Designing a nanobody against a DUF488 domain-containing protein

The target is a DUF488 domain-containing protein from Desulfobacterales.

Target sequence: MLYSIGYQNLKNIETLQDILKEKGIKILLDIRSRPYGRKSSFNKKILETSLPTAGIDYNWAGKTLGGFSEIQEEDIKKLAVWQKGRIACLMCMETDPDRCHRKNEIARRLKKYGVSVNHIEHA

Starting nanobody, numbered sequentially along the chain: QVQLVESGGGLVQAGGSLRLSCAASGFTLSRNTVRWYRQAPGKEREWVAAIALFFGNTYYADSVKGRFTISRDNAKNTVYLQMNSLKPEDTAVYYCNVQDTLPTSSGAEYWGQGTQVTVSA

Computed backbone of the complex, before any changes:
């Protein structure tokens, strides 16, 4: 099962953790090509130490699923297979999934493999 | 019962090489991210390397990039850390770590007991 989330409007990392736990998400896939930004609490170095304490494995997948380069069809197919038997969430910065490659590229192209993505909406 | 056992540590001269192993029982490493950490005396435990479950991508701390290589042998349920061009600063106890990501799990982390690496000048 795949979810997606954008962190830009989240108050803090604890809010992210609570949302992920509520959905039963065990794996966060960070699909940012550059896994750092203005909200330093969401930088890779912070997430990879804090999320495990909340029972969530963190993985940076920006080399293969990042939005700054063309995503290979083979990697979309591998994601479609990989997600079986897991509860994982794709993470970008943008709160609106319509502004992010998580919906416009990844979720769109996953449909041909019978996989849908639940885009998490939050206040 | 999940167990992780590190091995392959020892005493080595600076510039030398060692290959660490992390063997798992009661747990399948190929379906999870496996990480190496190290802890020197009086220091906090620090992350060294990871092999991600997702596509087998490998990641390294800046201090070990180009010198260390993480790899996996799924048939042996074992992850390796090849350490080349060792420096005295690499002296530490090395630990492997996995997190249980099954949907029914609590998300527990598992750690091995560690293996000592000592690099003499």
């Amino acid at each position: 099962m795949l979810y997606s989330i954008g962190y830009q409007n989240l108050k803090n990392i604890e809010t992210l953790q609570d949302i992920l736990k509520e959905k039963g998400i065990k794996i966060l896939l960070d699909i940012r090509s550059r896994p750092y930004g203005r909200k330093s609490s969401f930088n890779k170095k912070i997430l990879e130490t804090s999320l495990p304490t909340a029972g969530i494995d963190y993985n940076w997948a920006g080399k293969t699923l990042g939005g700054f380069s063309e995503i290979q069809e083979e990697d979309i197919k591998k994601l479609a297979v990989w997600q079986k038997g897991r509860i994982a969430c794709l993470m970008c910065m943008e709160t609106d999934p319509d502004r992010c490659h998580r919906k416009n590229e990844i979720a769109r192209r996953l449909k041909k493999y019978g996989v849908s993505v639940n885009h998490i909406e939050h206040a | 019962q999940v167990q992780l056992v590190e091995s392959g540590g020892g005493l080595v001269q600076a510039g030398g090489s060692l290959r660490l192993s992390c063997a798992a029982s009661g747990f399948t490493l190929s379906r999870n991210t496996v990480r190496w950490y190290r802890q020197a005396p009086g220091k906090e435990r620090e992350w060294v390397a990871a092999i991600a479950l997702f596509f087998g991508n490998t990641y390294y701390a800046d201090s070990v990039k180009g010198r260390f290589t993480i790899s996996r042998d799924n048939a042996k349920n074992t992850v390796y850390l090849q350490m080349n061009s060792l420096k005295p600063e690499d002296t530490a106890v090395y630990y492997c770590n996995v997190q249980d990501t099954l949907p029914t799990s609590s998300g527990a982390e598992y750690w091995g007991q560690g293996t000592q690496v000592t690099v003499s000048a």

All structures and outcomes here come from computational prediction, not measurement, and real binding may differ.

Step 1. Q: The binder's Arg31, in CDR1, hydrogen-bonds through its backbone to target Arg86, although their positive charges sit close together. Does R31Y undermine what the starting design already does well? A: Yes, predicted binding falls sharply. No reliable bound arrangement emerges, so any relief from charge repulsion seems outweighed by losing arginine or having to fit a ring. The starting design remains the running best.

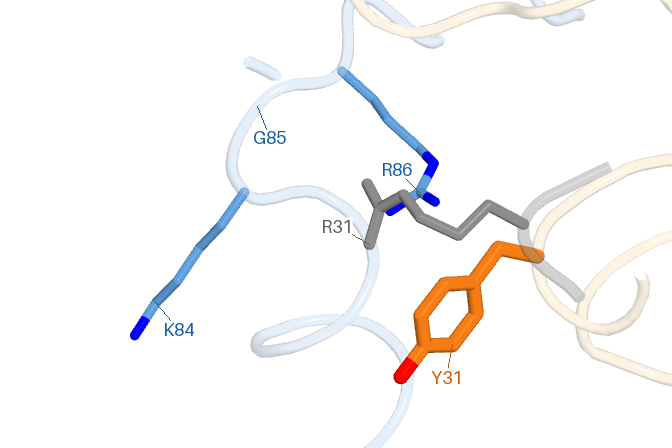
R31Y beside target Lys84, Gly85 and Arg86, with the old side chain gray, the new one orange and target residues blue. Only one of the repeated predictions is pictured each time, with dashes for its possible hydrogen bonds; only those that persist from model to model count as bonds in the text.

Step 2. Q: In CDR3, Gln99 rests against target Pro52 and hydrogen-bonds to its backbone. True or false: Q99R strengthens binding. A: False; predicted binding gets much weaker, and Gln99 stays. The binder cannot be placed with confidence, perhaps because the longer, charged side chain fits poorly here.

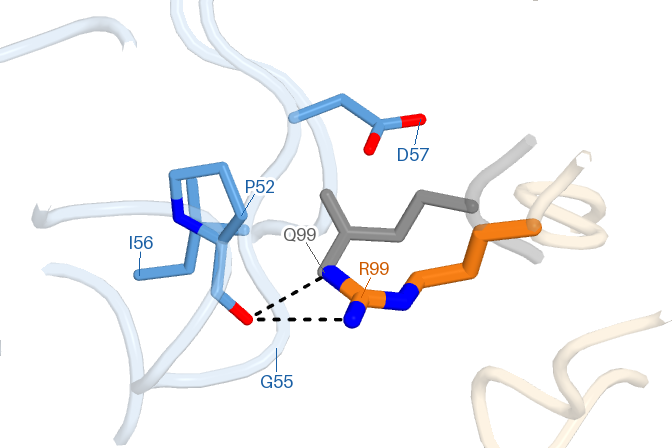
Q99R with target Pro52, Gly55, Ile56 and Asp57.

Step 3. Q: Thr101 in CDR3 lies against the target's strand residues Ile27 and Asp57. So if I introduce T101F, does binding go down? A: Yes, it drops steeply in the prediction, so threonine is retained. The complex becomes uncertain, and a plausible reason is that a phenyl ring overfills a space suited to a small residue.

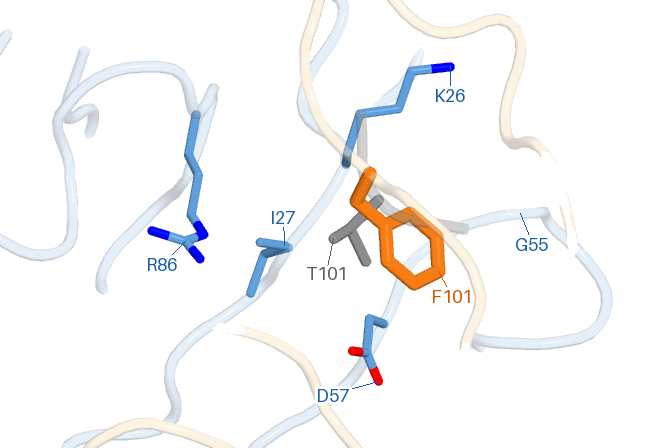
T101F with target Lys26, Ile27, Asp57 and Arg86.

Step 4. Q: Tyr59 in CDR2 leans on target Trp60 and hydrogen-bonds to its backbone. Would you expect Y59N to help the binder engage? A: No, predicted engagement seems unaffected, and the running best keeps tyrosine. Asparagine gives up the Trp60 contacts and only grazes target Lys44. The contacts do not explain why this costs so little.

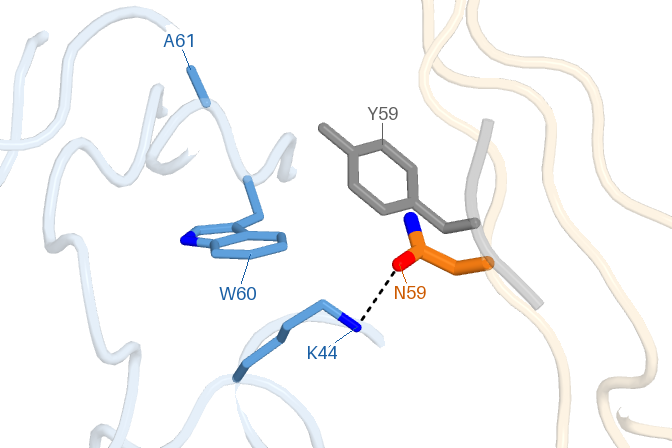
Y59N with target Lys44, Trp60 and Ala61.

Step 5. Q: Thr33 in CDR1 hydrogen-bonds to Asp57 and Asn59 on a target strand. Does T33H undermine the running best? A: Yes, it is predicted to do so severely, and it is discarded. No convincing binding mode remains. The larger histidine probably cannot reproduce threonine's close polar fit against the strand.

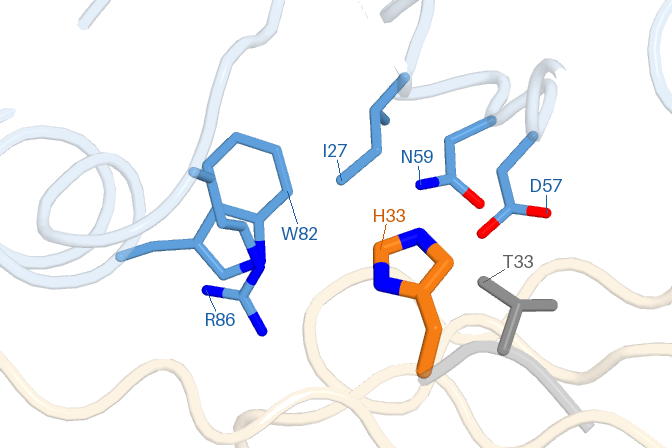
T33H with target Asp57, Asn59, Trp82 and Arg86.

Step 6. Q: Thr104 in CDR3 has no consistent contact with the target. True or false: T104Y strengthens binding. A: True, predicted binding improves, and T104Y joins the running best. Tyrosine brushes target Lys26 and Ile87, while the binder's Thr33 loses its hydrogen bond to target Asp57. The ring may cover the edge of the interface, though such light contact hardly explains the gain.

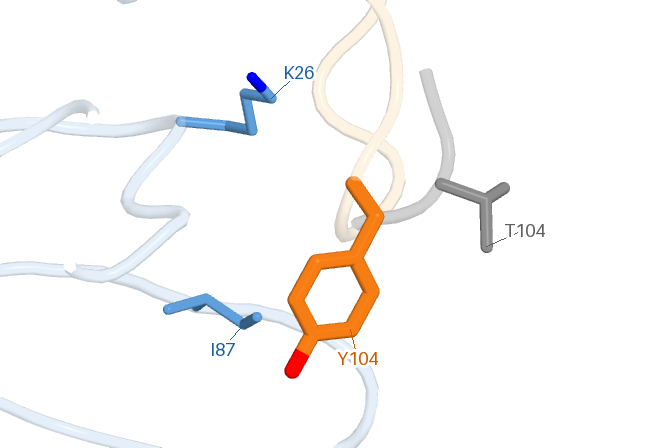
T104Y with target Lys26 and Ile87.

Step 7. Q: Ser106 in CDR3 lightly touches target Lys26 and Gly55. If I introduce S106P, does binding go down? A: Yes, modelled binding drops, so serine stays. Proline only skims Lys26, although the binder's Thr33 regains its bond to target Asp57. Proline restricts the backbone and may hold the loop in a less suitable shape.

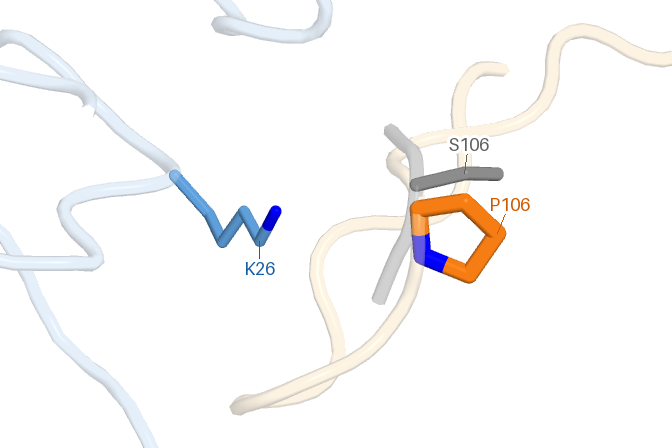
S106P with target Lys26.

Step 8. Q: Phe55 in CDR2 nestles among the target's helical residues Thr64, Leu65, Asp75 and Lys78. Would you expect F55W to help engagement? A: No, it is expected to hinder it, and Phe55 is kept. Tryptophan hydrogen-bonds to target Thr64 and presses against Thr64 and Leu79, but loses the packing with Leu65, Asp75 and Lys78. The smaller ring apparently matches this surface better.

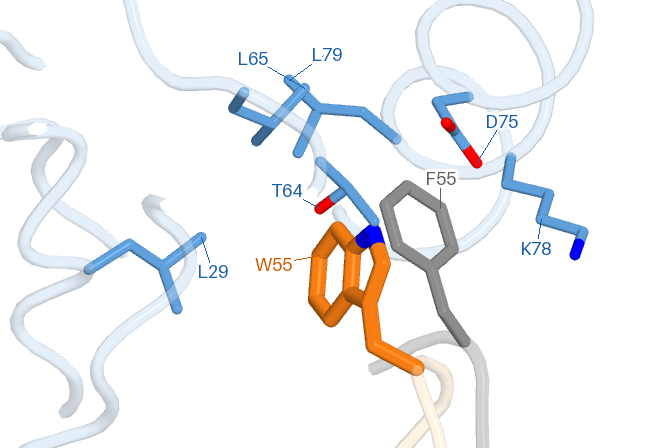
F55W with target Thr64, Leu65, Asp75, Lys78 and Leu79.

Step 9. Q: The binder's Gln99 still bonds to the backbone of target Pro52 and now lies against both Pro52 and Asp57. Does Q99W undermine what the running best does well? A: Yes, predicted binding is far weaker, and glutamine remains. There is no trustworthy placement on the target, which suggests that a bulky, rigid indole cannot stand in for the slender amide.

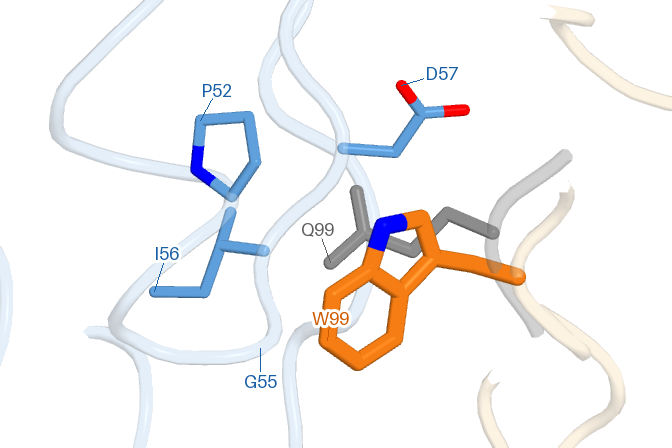
Q99W with target Pro52, Gly55, Ile56 and Asp57.

Step 10. Q: Phe54 in CDR2 sits in a hydrophobic patch formed by target Leu29, Ala61, Leu65, Leu79 and Trp82. True or false: F54I strengthens binding. A: True, computed binding improves, and F54I is carried forward. Isoleucine packs only with Leu79 and Trp82, but binder Asn57 gains a hydrogen bond to target Thr64, and binder Arg31 settles against target Arg86. A smaller hydrophobic residue may let the surrounding loops seat better.

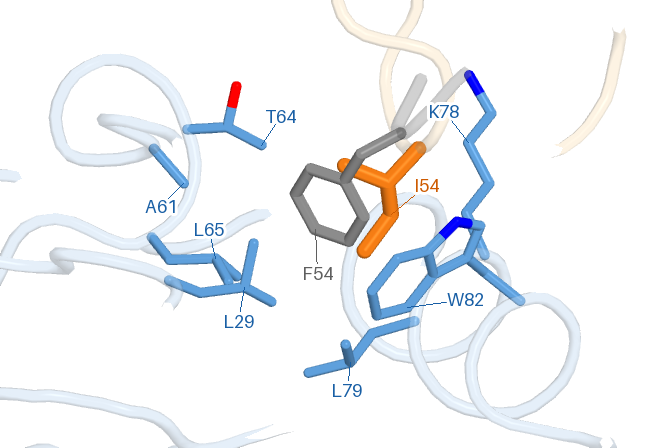
F54I with target Leu29, Ala61, Leu65, Leu79 and Trp82.

Step 11. Q: With Ile54 in place, the binder's Gln99 keeps its bond to the target's Pro52 backbone and its packing with Pro52 and Asp57. So if I introduce Q99R now, does binding go down? A: Yes, it is predicted to drop sharply, and the running best is unchanged. The bound arrangement is again uncertain, so the substitutions adopted so far do not seem to accommodate arginine.

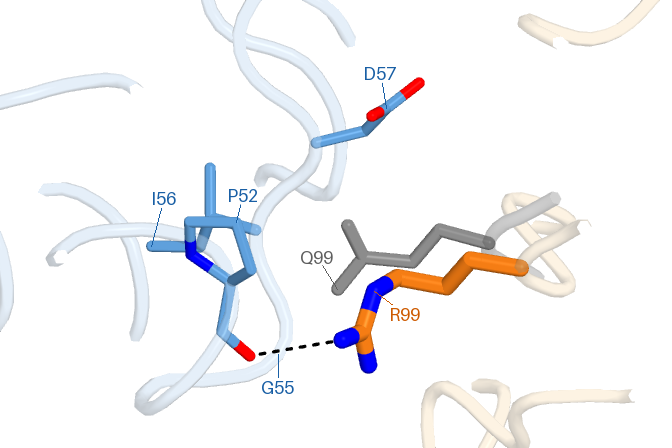
Q99R with target Pro52, Gly55, Ile56 and Asp57.

Step 12. Q: Leu102 in CDR3 makes only glancing contact with target Lys26. Would you expect L102E to help the binder engage? A: Yes, the prediction says it should help, and L102E enters the running best. Glutamate also just grazes Lys26, while binder Arg31 loses its packing with target Arg86 and a bond to the backbone of target Lys84. No salt bridge appears, but the negative charge may be attracted from a distance to the target's nearby basic residues.

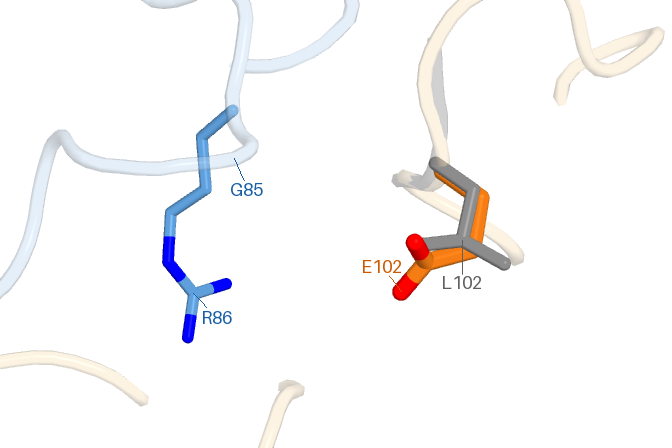
L102E with target Gly85 and Arg86.

Step 13. Q: In the binder carrying Glu102, Gln99 still meets target Pro52 and Asp57 and bonds to the Pro52 backbone. Does Q99R undermine this running best? A: Yes, predicted binding weakens, so Gln99 stays. This time arginine has a defined position, keeping the hydrogen bond and lying against target Pro52, Gly55 and Asp57. Those contacts do not explain the loss, though confining a long, charged side chain without a salt bridge may be costly.

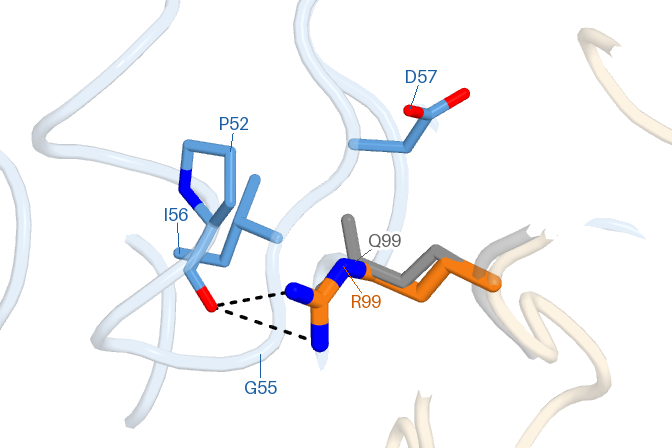
Q99R with target Pro52, Gly55, Ile56 and Asp57.

Step 14. Q: The binder's Arg31 now bonds to the backbone of target Gly85 and, through its own backbone, to the like-charged target Arg86. True or false: R31K strengthens binding. A: False; modelled binding gets weaker, and arginine is retained. Lysine preserves the Arg86 bond and avoids the close approach of charges, but loses the Gly85 bond. Arginine's flat, hydrogen-bonding tip seems worth more here than the repulsion costs.

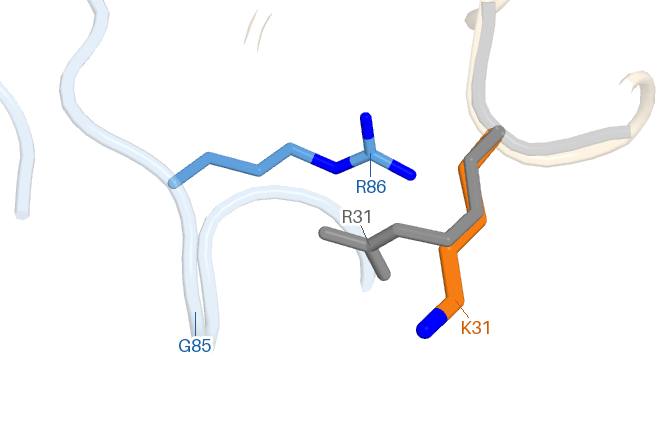
R31K with target Gly85 and Arg86.

Step 15. Q: The binder's Tyr59 bonds to the backbone of target Trp60 and now rests on both Trp60 and Lys63. If I introduce Y59M, does binding go down? A: Yes, it drops in the prediction, and tyrosine stays. Methionine finds no lasting contact, although binder Gln99 picks up target Gly55. Since asparagine is tolerated in step 4, tyrosine may matter more now that it also reaches Lys63, or the position may prefer a polar group.

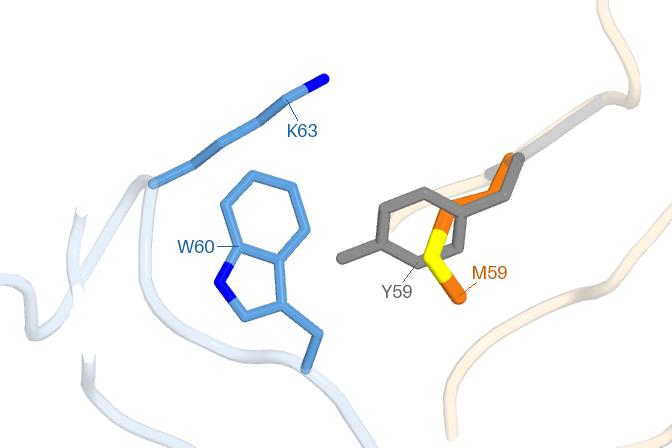
Y59M with target Trp60 and Lys63.

Step 16. Q: The binder's Glu102 only brushes target Lys26. Would you expect E102V to help engagement? A: No, it is predicted to hinder it, so glutamate is kept. Valine makes the same faint contact. With both leucine and valine faring worse than glutamate, charge or polarity is a likelier explanation than packing.

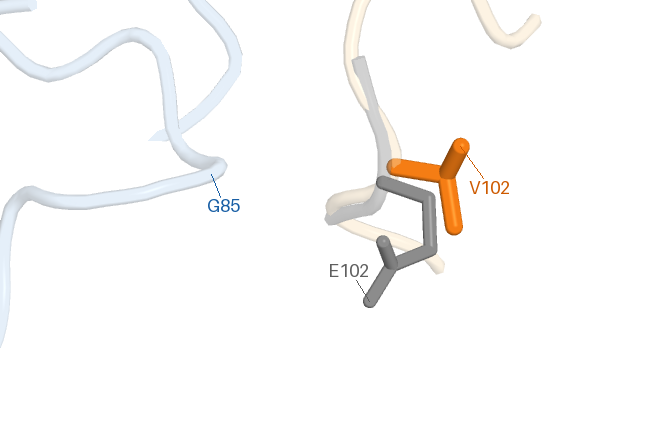
E102V with target Gly85.

Step 17. Q: Leu53 in CDR2 lies against target Trp82 and hydrogen-bonds to it through the binder's backbone. Does L53A undermine what the running best does well? A: No, it builds on it, improving predicted binding, and L53A is adopted. Alanine only skims target Asn59 and Trp82, while binder Arg31 regains its packing with target Arg86. Trimming the side chain may relieve crowding near Trp82.

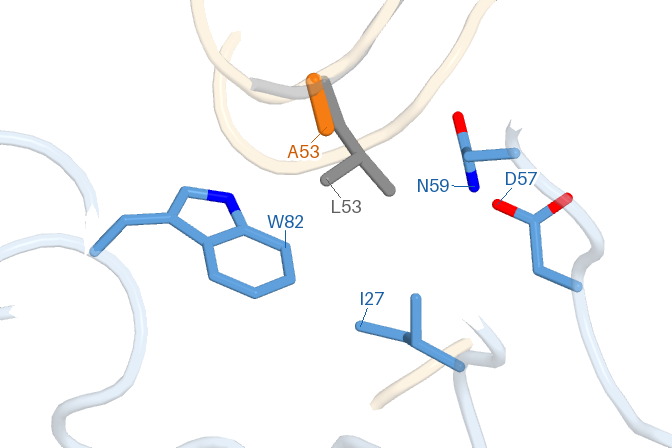
L53A with target Ile27, Asp57, Asn59 and Trp82.

Step 18. Q: The binder's Arg31 lies along target Arg86 despite their shared charge, and its backbone still bonds to that residue. True or false: with Ala53 present, R31Y strengthens binding. A: False; predicted binding gets far weaker, and Arg31 stays. Tyrosine contacts target Trp82 and Arg86, and its backbone bond shifts to Trp82. Binder Thr33 regains its bond to target Asp57, but binder Ile54 trades target Leu79 for Leu29, and binder Pro103 loses target Gly85. The ring appears to shift the wider interface unfavorably.

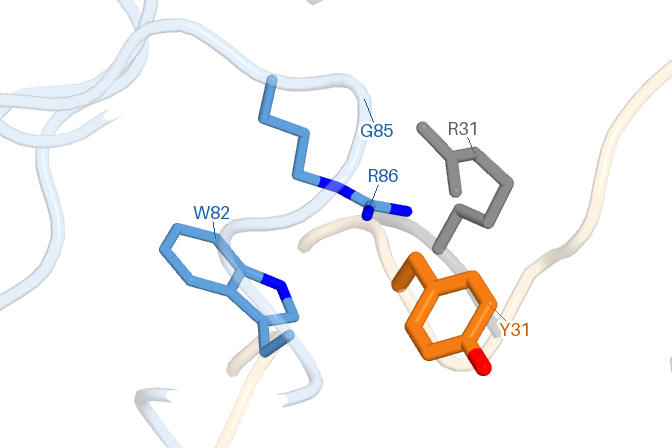
R31Y with target Trp82, Gly85 and Arg86.

The best design overall carries L53A, F54I, L102E and T104Y. It is predicted to bind far better than the start, and its interface is modelled with confidence.

Final sequence: QVQLVESGGGLVQAGGSLRLSCAASGFTLSRNTVRWYRQAPGKEREWVAAIAAIFGNTYYADSVKGRFTISRDNAKNTVYLQMNSLKPEDTAVYYCNVQDTEPYSSGAEYWGQGTQVTVSA

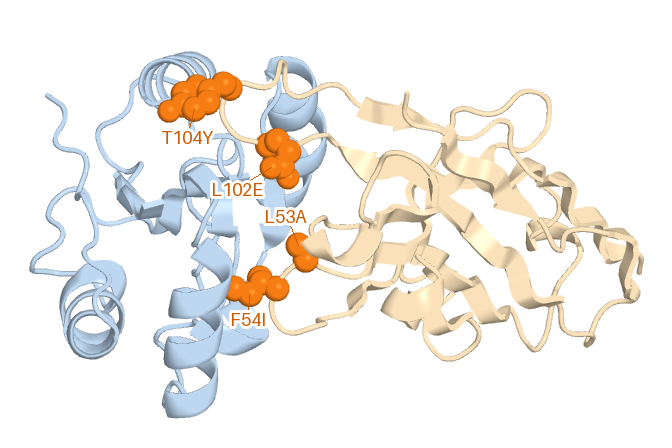
The final complex, with the target pale blue, the binder pale orange and the side chains that differ from the start as orange spheres.

The predictions favor a binder that meets the target's strands and Pro52 with closely fitting polar side chains. Binder Thr33 bonds to target Asn59, binder Thr101 lies on target Ile27 and Asp57, and binder Gln99 holds the backbone of target Pro52. Other contacts persist but go untested by substitution: binder Arg35 forms a salt bridge with target Asp57, binder Pro103 covers target Gly85 to Ile87, and the backbone of binder Ser105 bonds to target Lys26.

Against the target's helices, the predictions favor hydrophobic binder residues of restrained size, with alanine at 53, isoleucine at 54 and phenylalanine at 55. Nearby, tyrosine at 59 suits target Trp60 and Lys63. Elsewhere on the binder, they favor arginine at 31 despite the neighboring positive charge, and glutamate at 102 and tyrosine at 104 despite their light contacts. The binder changes they disfavor are larger side chains at 33, 55, 99 and 101, tyrosine or lysine at 31, methionine at 59, aliphatic residues at 102 and proline at 106.